# Fitting a two-helix minibinder to centromere protein V

The surface of centromere protein V covered by the binder ran from a cysteine-rich patch and its neighboring polar loops, across several strands, to a helical region bearing tryptophan and methionine. The binder was a 69-residue minibinder with two helices.

Target sequence: MRRGWFRENTGISCLSEYQGLVKHTGGCHCGAVRFEVWASADLHIFDCNCSICKKKQNRHFIVPASRFKLLKGAESITTYTFNTHKAQHTFCKRCGVQSFYTPRSNPGGFGIAPHCLDEGTVRSVVTEEFNGSDWERAMKEHKTIKNMSKE

Starting binder sequence: SSRREEELEEMEEELEELFEEYLRAKEEYERVVEENGDDDSEEAIAALLALDDAQEDLGVAYAMLLFLS

Computed backbone of the complex, before any changes:
């Protein structure tokens, strides 16, 4: 993702920008950070088993930046970075809740915490565990890679 | 369309590259932990942070591929 795929190669999102999507709203606990995001009412959540995601319970779905809007609290955000310092793990500095973050590979995209969304717009949540060992098997087989791209 | 096919092919090539980076970071972390006899040395922590970066990149690329398909 070194070339910012989210920004350069997501041209399909322009033609289907908000079609079939609902507006979700959400934020931190104390109300200092608020946002809106356009996404399906049926959410696919990724539960990464890497060290930082386990410690933070960072379960999220990914959206392009064109579908995300911070409504309130840009000055209320504290940011943790590590290693290359490109991924931005953002938290409300008042209550500590991480309601979204910015992945390293696409600084224009956002990972959204589904449990920080207001009630009323989510119809279903399906959680996929992202296990590196399962990935090692999947990446070695053409059929599995093909199935992953078609879902 | 051929444009959509080209985009998916480029994404798949990037996934393979990210997967190789992940494997290298995982092997390095495992080597460091084994050689040091624990996982809280400065070297092991640095290797773990590099592994986290590589794994996050791979996960985001996979999520984006599903989103485009």
């Amino acid at each position: 993702m070194r070339r910012g795929w989210f920004r350069e190669n997501t041209g399909i999102s322009c033609l289907s920008e908000y079609q079939g999507l609902v507006k979700h709203t959400g934020g931190c606990h104390c109300g200092a950070v608020r946002f809106e995001v356009w996404a399906s009412a049926d959410l696919h959540i990724f539960d990464c088993n890497c060290s930082i995601c386990k410690k933070k319970q960072n379960r999220h779905f990914i959206v392009p930046a064109s579908r995300f809007k911070l409504l309130k609290g840009a000055e209320s955000i504290t940011t943790y970075t590590f290693n290359t310092h490109k991924a931005q793990h953002t938290f409300c500095k008042r209550c500590g809740v991480q309601s979204f973050y910015t992945p390293r590979s696409n600084p224009g995209g956002f990972g959204i915490a589904p449990h920080c969304l207001d009630e009323g717009t989510v119809r279903s949540v399906v959680t996929e565990e992202f296990n590196g060992s399962d990935w090692e098997r999947a990446m070695k087989e053409h059929k599995t890679i093909k199935n992953m791209s078609k879902e | 369309s051929s444009r959509r096919e080209e985009e998916l092919e480029e994404m798949e090539e990037e996934l393979e590259e990210l997967f190789e980076e992940y494997l290298r970071a995982k092997e390095e972390y495992e080597r460091v932990v084994e050689e040091n006899g624990d996982d809280d040395s400065e070297e092991a922590i640095a290797a773990l942070l590099a592994l986290d970066d590589a794994q996050e990149d791979l996960g985001v690329a996979y999520a984006m591929l599903l989103f485009l398909s």

The binder's second helix made most of the contacts, reaching from the target's Ser51 and Phe82 to its Ile62 and Arg67. The first helix lay against the target's Trp135 and Met139. All structures and binding effects described here were model predictions, and experiments might show something different.

## Mutant 1

Tryptophan in place of both Leu15 and Tyr62, with phenylalanine in place of Ala63, left the ranking about the same. Trp15 settled against the target's Met139, which leucine had only grazed, while positions 62 and 63 kept their old partners in a shifted pose. The added bulk brought no net advantage, and the starting sequence remained the working design.

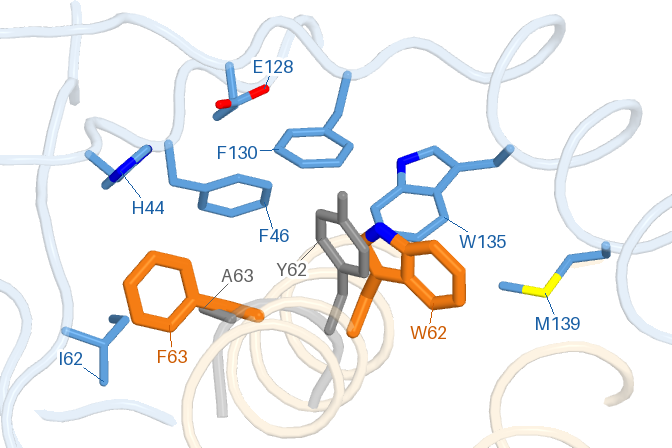
Tryptophan in place of Tyr62 and phenylalanine in place of Ala63 near target Ile62, Phe130 and Trp135, with old side chains gray, new ones orange and target residues blue. Throughout, dashed lines are the polar contacts of just the one model drawn; the discussion ignores those that don't recur across predictions.

## Mutant 2

Tyrosine in place of Phe19, asparagine in place of Ala50 and glutamine in place of Phe67 were computed to be neutral overall. As the pose moved, the new side chains hydrogen-bonded to the target's Glu136, Asn83 and Ile62 backbone, respectively. Packing against its Met139, Pro64 and Arg67 was lost, perhaps offsetting those bonds. None was kept.

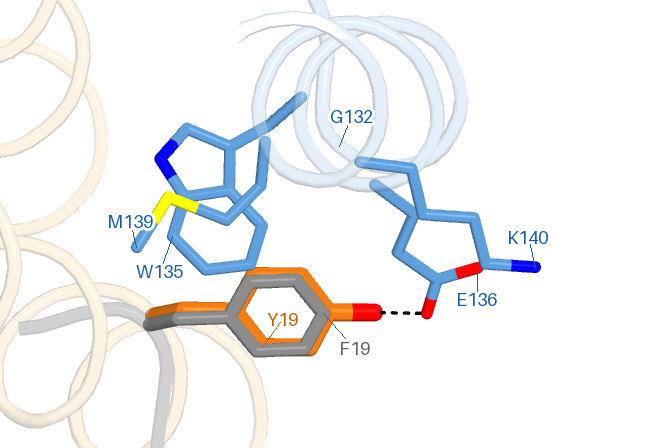
Tyrosine in place of Phe19, beside target Trp135, Glu136 and Met139.

## Mutant 3

Alanine in place of Val60, on the second helix, was expected to enhance affinity. Alanine still touched the target's Pro103, but the binder shifted, bringing its Met64 onto target Pro64 and its Phe67 onto target Val63. The smaller, helix-friendly residue probably let this stretch seat more comfortably. This became the working design.

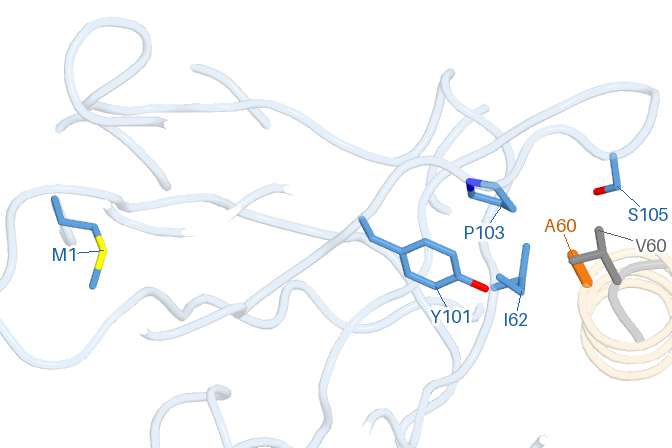
Alanine in place of Val60, near target Ile62, Tyr101 and Pro103.

## Mutant 4

Tyrosine in place of Phe19, glutamate in place of Asp53 and glycine in place of Ala63 ranked better. Glu53 preserved the hydrogen bonds to the target's Asn83 and Thr84, and added packing against its Phe82 and a salt bridge with its Arg104, plausibly through longer reach. Tyr19 again bonded to target Glu136, while Gly63 nearly lost touch with target Ile62. Their separate contributions were unresolved, and all three were carried forward.

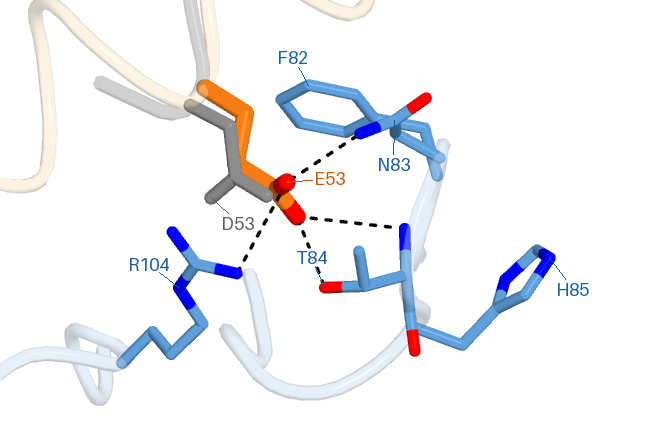
Glutamate in place of Asp53, among target Phe82, Asn83, Thr84 and Arg104.

## Mutant 5

Arginine in place of Lys26 made no appreciable difference to predicted affinity. On the first helix, lysine had lacked a steady partner, and arginine merely brushed the target's Gly132. This peripheral substitution was dropped.

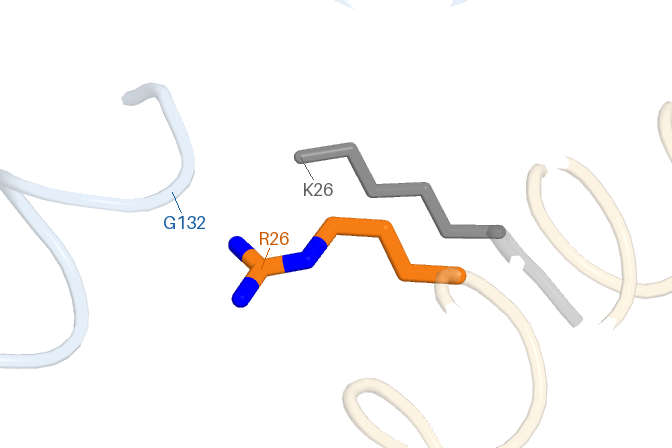
Arginine in place of Lys26, near target Gly132.

## Mutant 6

Alanine in place of Gly59 ranked level with the working design. Its methyl group met the target's Trp135, where glycine had made no lasting contact, but that small addition was apparently insufficient. Glycine stayed.

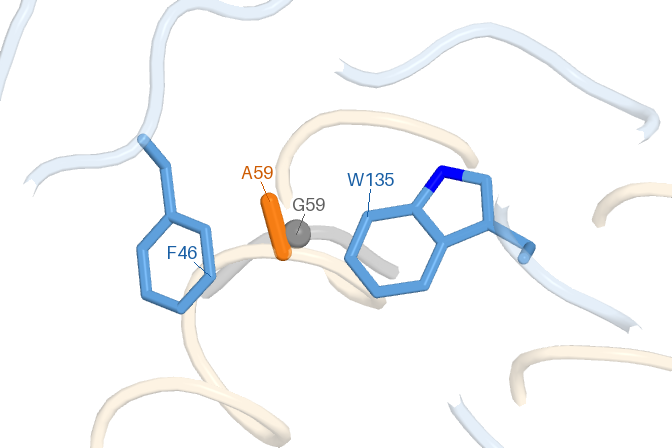
Alanine in place of Gly59, with target Phe46 and Trp135.

## Mutant 7

Glutamine in place of Leu49, phenylalanine in place of Tyr62 and alanine in place of Phe67 were computed to be favorable. Gln49 retained the contact with target Phe82. Phe62 kept the target's Phe46 and Trp135 but exchanged Phe130 and Ala138 for Met139 and His142, largely nonpolar surroundings that may suit a ring without a hydroxyl.

Ala67 gave up the old ring's packing and formed a backbone hydrogen bond to target Arg67, while binder Leu68 took over target Pro64. The three entered the working design together.

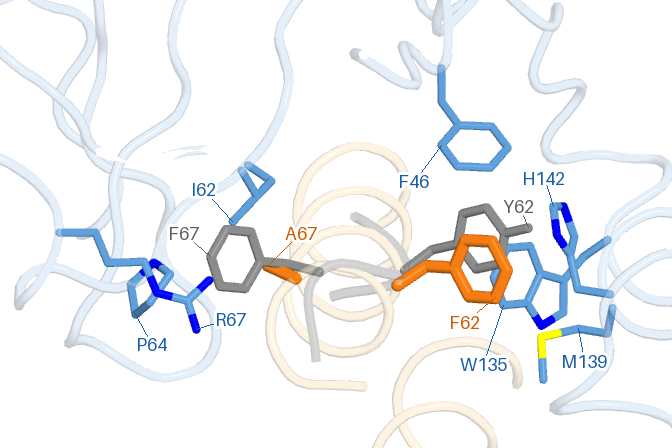
Phenylalanine in place of Tyr62 and alanine in place of Phe67, with target Phe46, Pro64, Arg67 and Trp135.

## Mutant 8

Phenylalanine in place of Glu12, leucine in place of Glu14 and threonine in place of Ala61 left predicted affinity essentially unchanged. Phe12 gained the target's Met139 and His142, Thr61 hydrogen-bonded to its Ser105, and Leu14 found no partner. Meanwhile binder Phe62 lost Met139, suggesting that contacts had been redistributed more than strengthened. The set was not adopted.

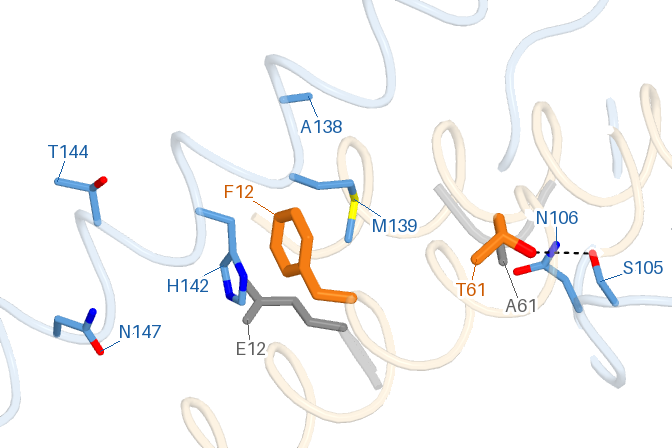
Phenylalanine in place of Glu12 and threonine in place of Ala61, near target Ser105, Met139 and His142.

## Mutant 9

Isoleucine in place of Leu15, tyrosine in place of Glu53 and glutamine in place of Ala67 ranked far worse and were discarded. Tyr53 lay against the target's Asn83, Lys86 and Ala87 but reproduced neither glutamate's hydrogen bonds nor its salt bridge. Ile15 lost target Trp135, and position 67 lost its backbone bond. Dismantling the polar network was a likely cost, though it was not tested alone.

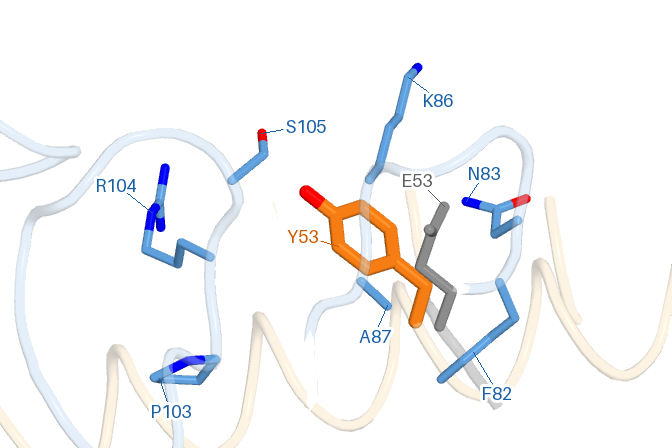
Tyrosine in place of Glu53, near target Asn83, Lys86, Ala87 and Arg104.

## Mutant 10

Glutamate in place of Tyr22, lysine in place of Glu56 and glutamine in place of Leu65 were expected to reduce affinity sharply. No reliable binding arrangement emerged, so new contacts could not be read. Previously, Tyr22 had rested on target Gly132, Glu56 had hydrogen-bonded to target His89, and Leu65 had no stable partner. Reversing the charge at 56 was one possible cause. The working design stood.

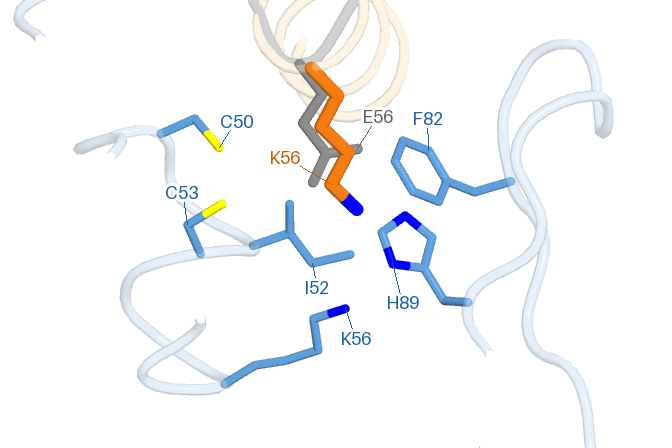
Lysine in place of Glu56, overlaid on the earlier pose near target Cys50, Phe82 and His89.

## Mutant 11

Leucine in place of Ala67 was computed to be unfavorable. It packed against the target's Pro64, but the backbone bond to target Arg67 disappeared, binder Leu68 lost Pro64, and binder Phe62 lost target Phe46. A larger side chain seemed to disturb the seating of the helix end, so alanine was retained.

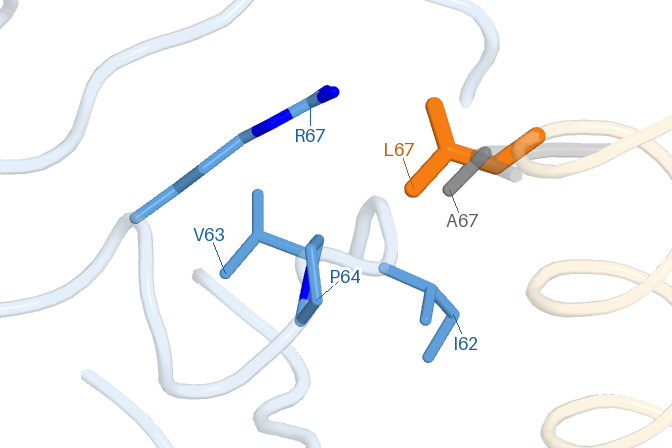
Leucine in place of Ala67, beside target Pro64 and Arg67.

## Mutant 12

Glutamine in place of Glu12, proline in place of Ala60 and arginine in place of Leu65 ranked worse. Gln12 and Arg65 contributed almost no contact. Pro60 kept target Pro103 and added Ile62 and a backbone bond to Asn106, yet binder Leu48 and Leu66 lost packing. Proline may have distorted the helix, since it cannot donate the usual backbone hydrogen bond. All three were rejected.

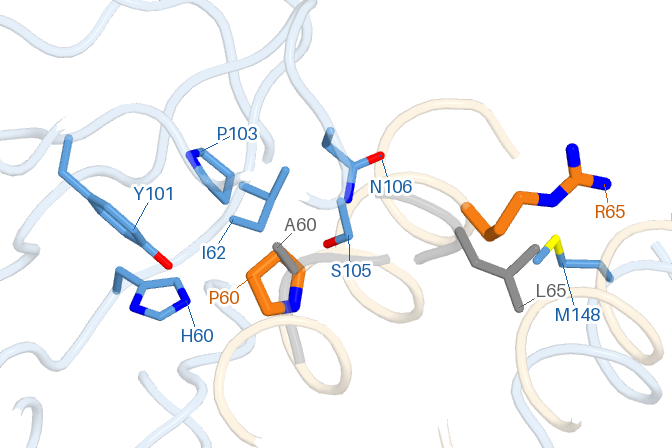
Proline in place of Ala60 and arginine in place of Leu65, with target Ile62, Pro103 and Asn106.

## Mutant 13

Phenylalanine in place of Glu9 was expected to reduce affinity and was not kept. Glutamate had sat clear of the target, and the ring only skimmed its Lys146. Elsewhere, binder Phe62 lost target Met139 while Glu12 and Glu21 gained partners. These mixed changes did not clearly explain the decline.

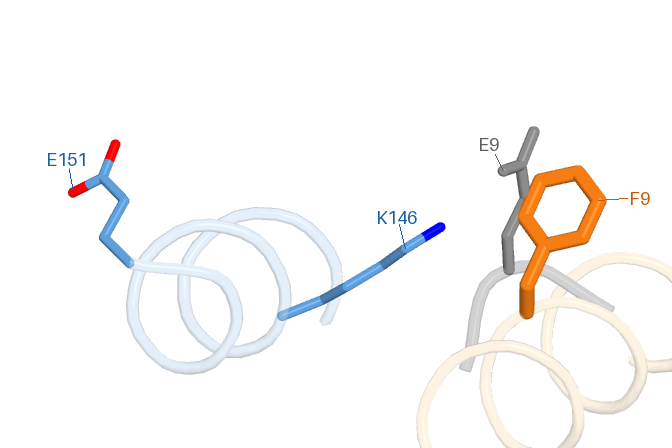
Phenylalanine in place of Glu9, near target Lys146 and Glu151.

## Mutant 14

Alanine in place of Gly59, threonine in place of Ala61 and histidine in place of Leu66 ranked better. Ala59 packed against the target's Phe46, and His66 extended leucine's contact with that ring to target His44. Thr61 had no steady partner. Histidine's flat ring plausibly suited this aromatic patch, but it was never isolated, and Ala59 alone had been neutral in an earlier background. All three joined the working design.

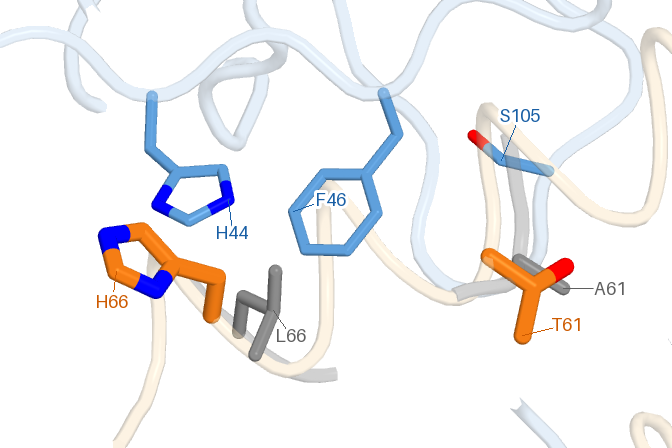
Histidine in place of Leu66 and threonine in place of Ala61, with target His44, Phe46 and Ser105.

## Mutant 15

Phenylalanine in place of Glu12, aspartate in place of Glu16 and glutamate in place of Gln55 were computed to be unfavorable. Phe12 preserved packing but lost the hydrogen bond to target His142, and the shorter Asp16 lost the salt bridge with target Lys143. Glu55 still bonded to target Trp135 but left Cys48. These losses probably added up, and the working design was unchanged.

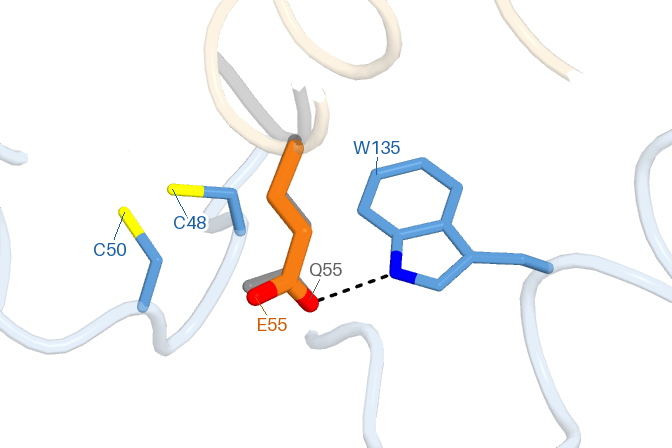
Glutamate in place of Gln55, beside target Cys48, Cys50 and Trp135.

## Mutant 16

Aspartate in place of both Leu15 and Phe62, with tyrosine in place of His66, ranked far worse, and the binder could not be placed with confidence. Leu15 and Phe62 had together covered the target's Met139 and His142, while His66 had lain against its His44 and Phe46. Burying carboxylates in that largely nonpolar region would probably be costly, and tyrosine's own effect remained unknown. None was adopted.

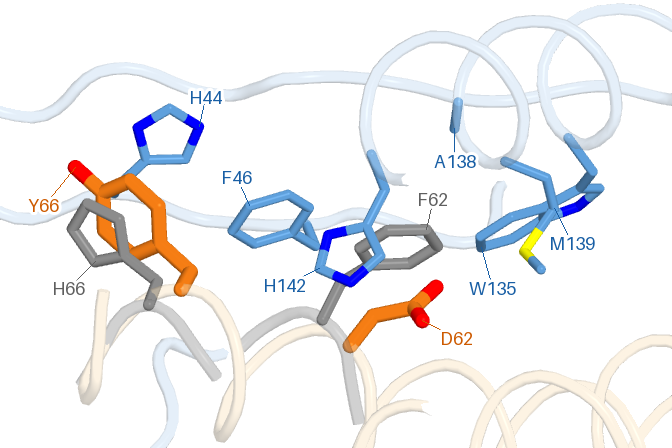
Tyrosine in place of His66 and aspartate in place of Phe62, overlaid on the earlier pose near target His44, Phe46, Trp135 and Met139.

## What the target favored

The best design was mutant 14, which also carried the substitutions from mutants 3, 4 and 7. It ranked far better than the start, with a confidently predicted interface.

Final binder sequence: SSRREEELEEMEEELEELYEEYLRAKEEYERVVEENGDDDSEEAIAALQALDEAQEDLAATFGMLHALS

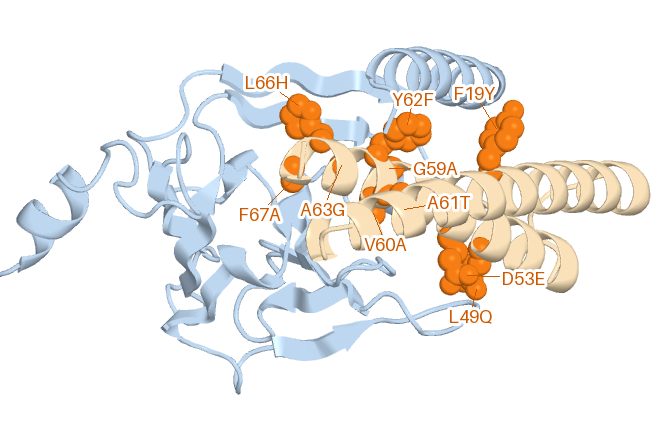
The final complex, with the target pale blue, the binder pale orange and side chains that differ from the start as orange spheres.

The predictions favored nonpolar or aromatic side chains at binder positions 15, 19 and 62, covering the region around the target's Trp135 and Met139, with histidine at 66 beside its Phe46. Along the polar patch they favored acidic residues: binder Asp52 against the target's Ser51 and Ile52, Glu53 and Asp57 toward its Arg104, and Glu56 toward its His89. Asp52 and Asp57 were never varied, so their case rested on contacts alone.

The clearest single-substitution evidence supported alanine at binder positions 60 and 67, and argued against phenylalanine at 9. With less certainty, because they came in combinations, the predictions also disfavored charge at 15 and 62, loss of the carboxylates at 53 and 56, shortening Glu16, and proline within the second helix.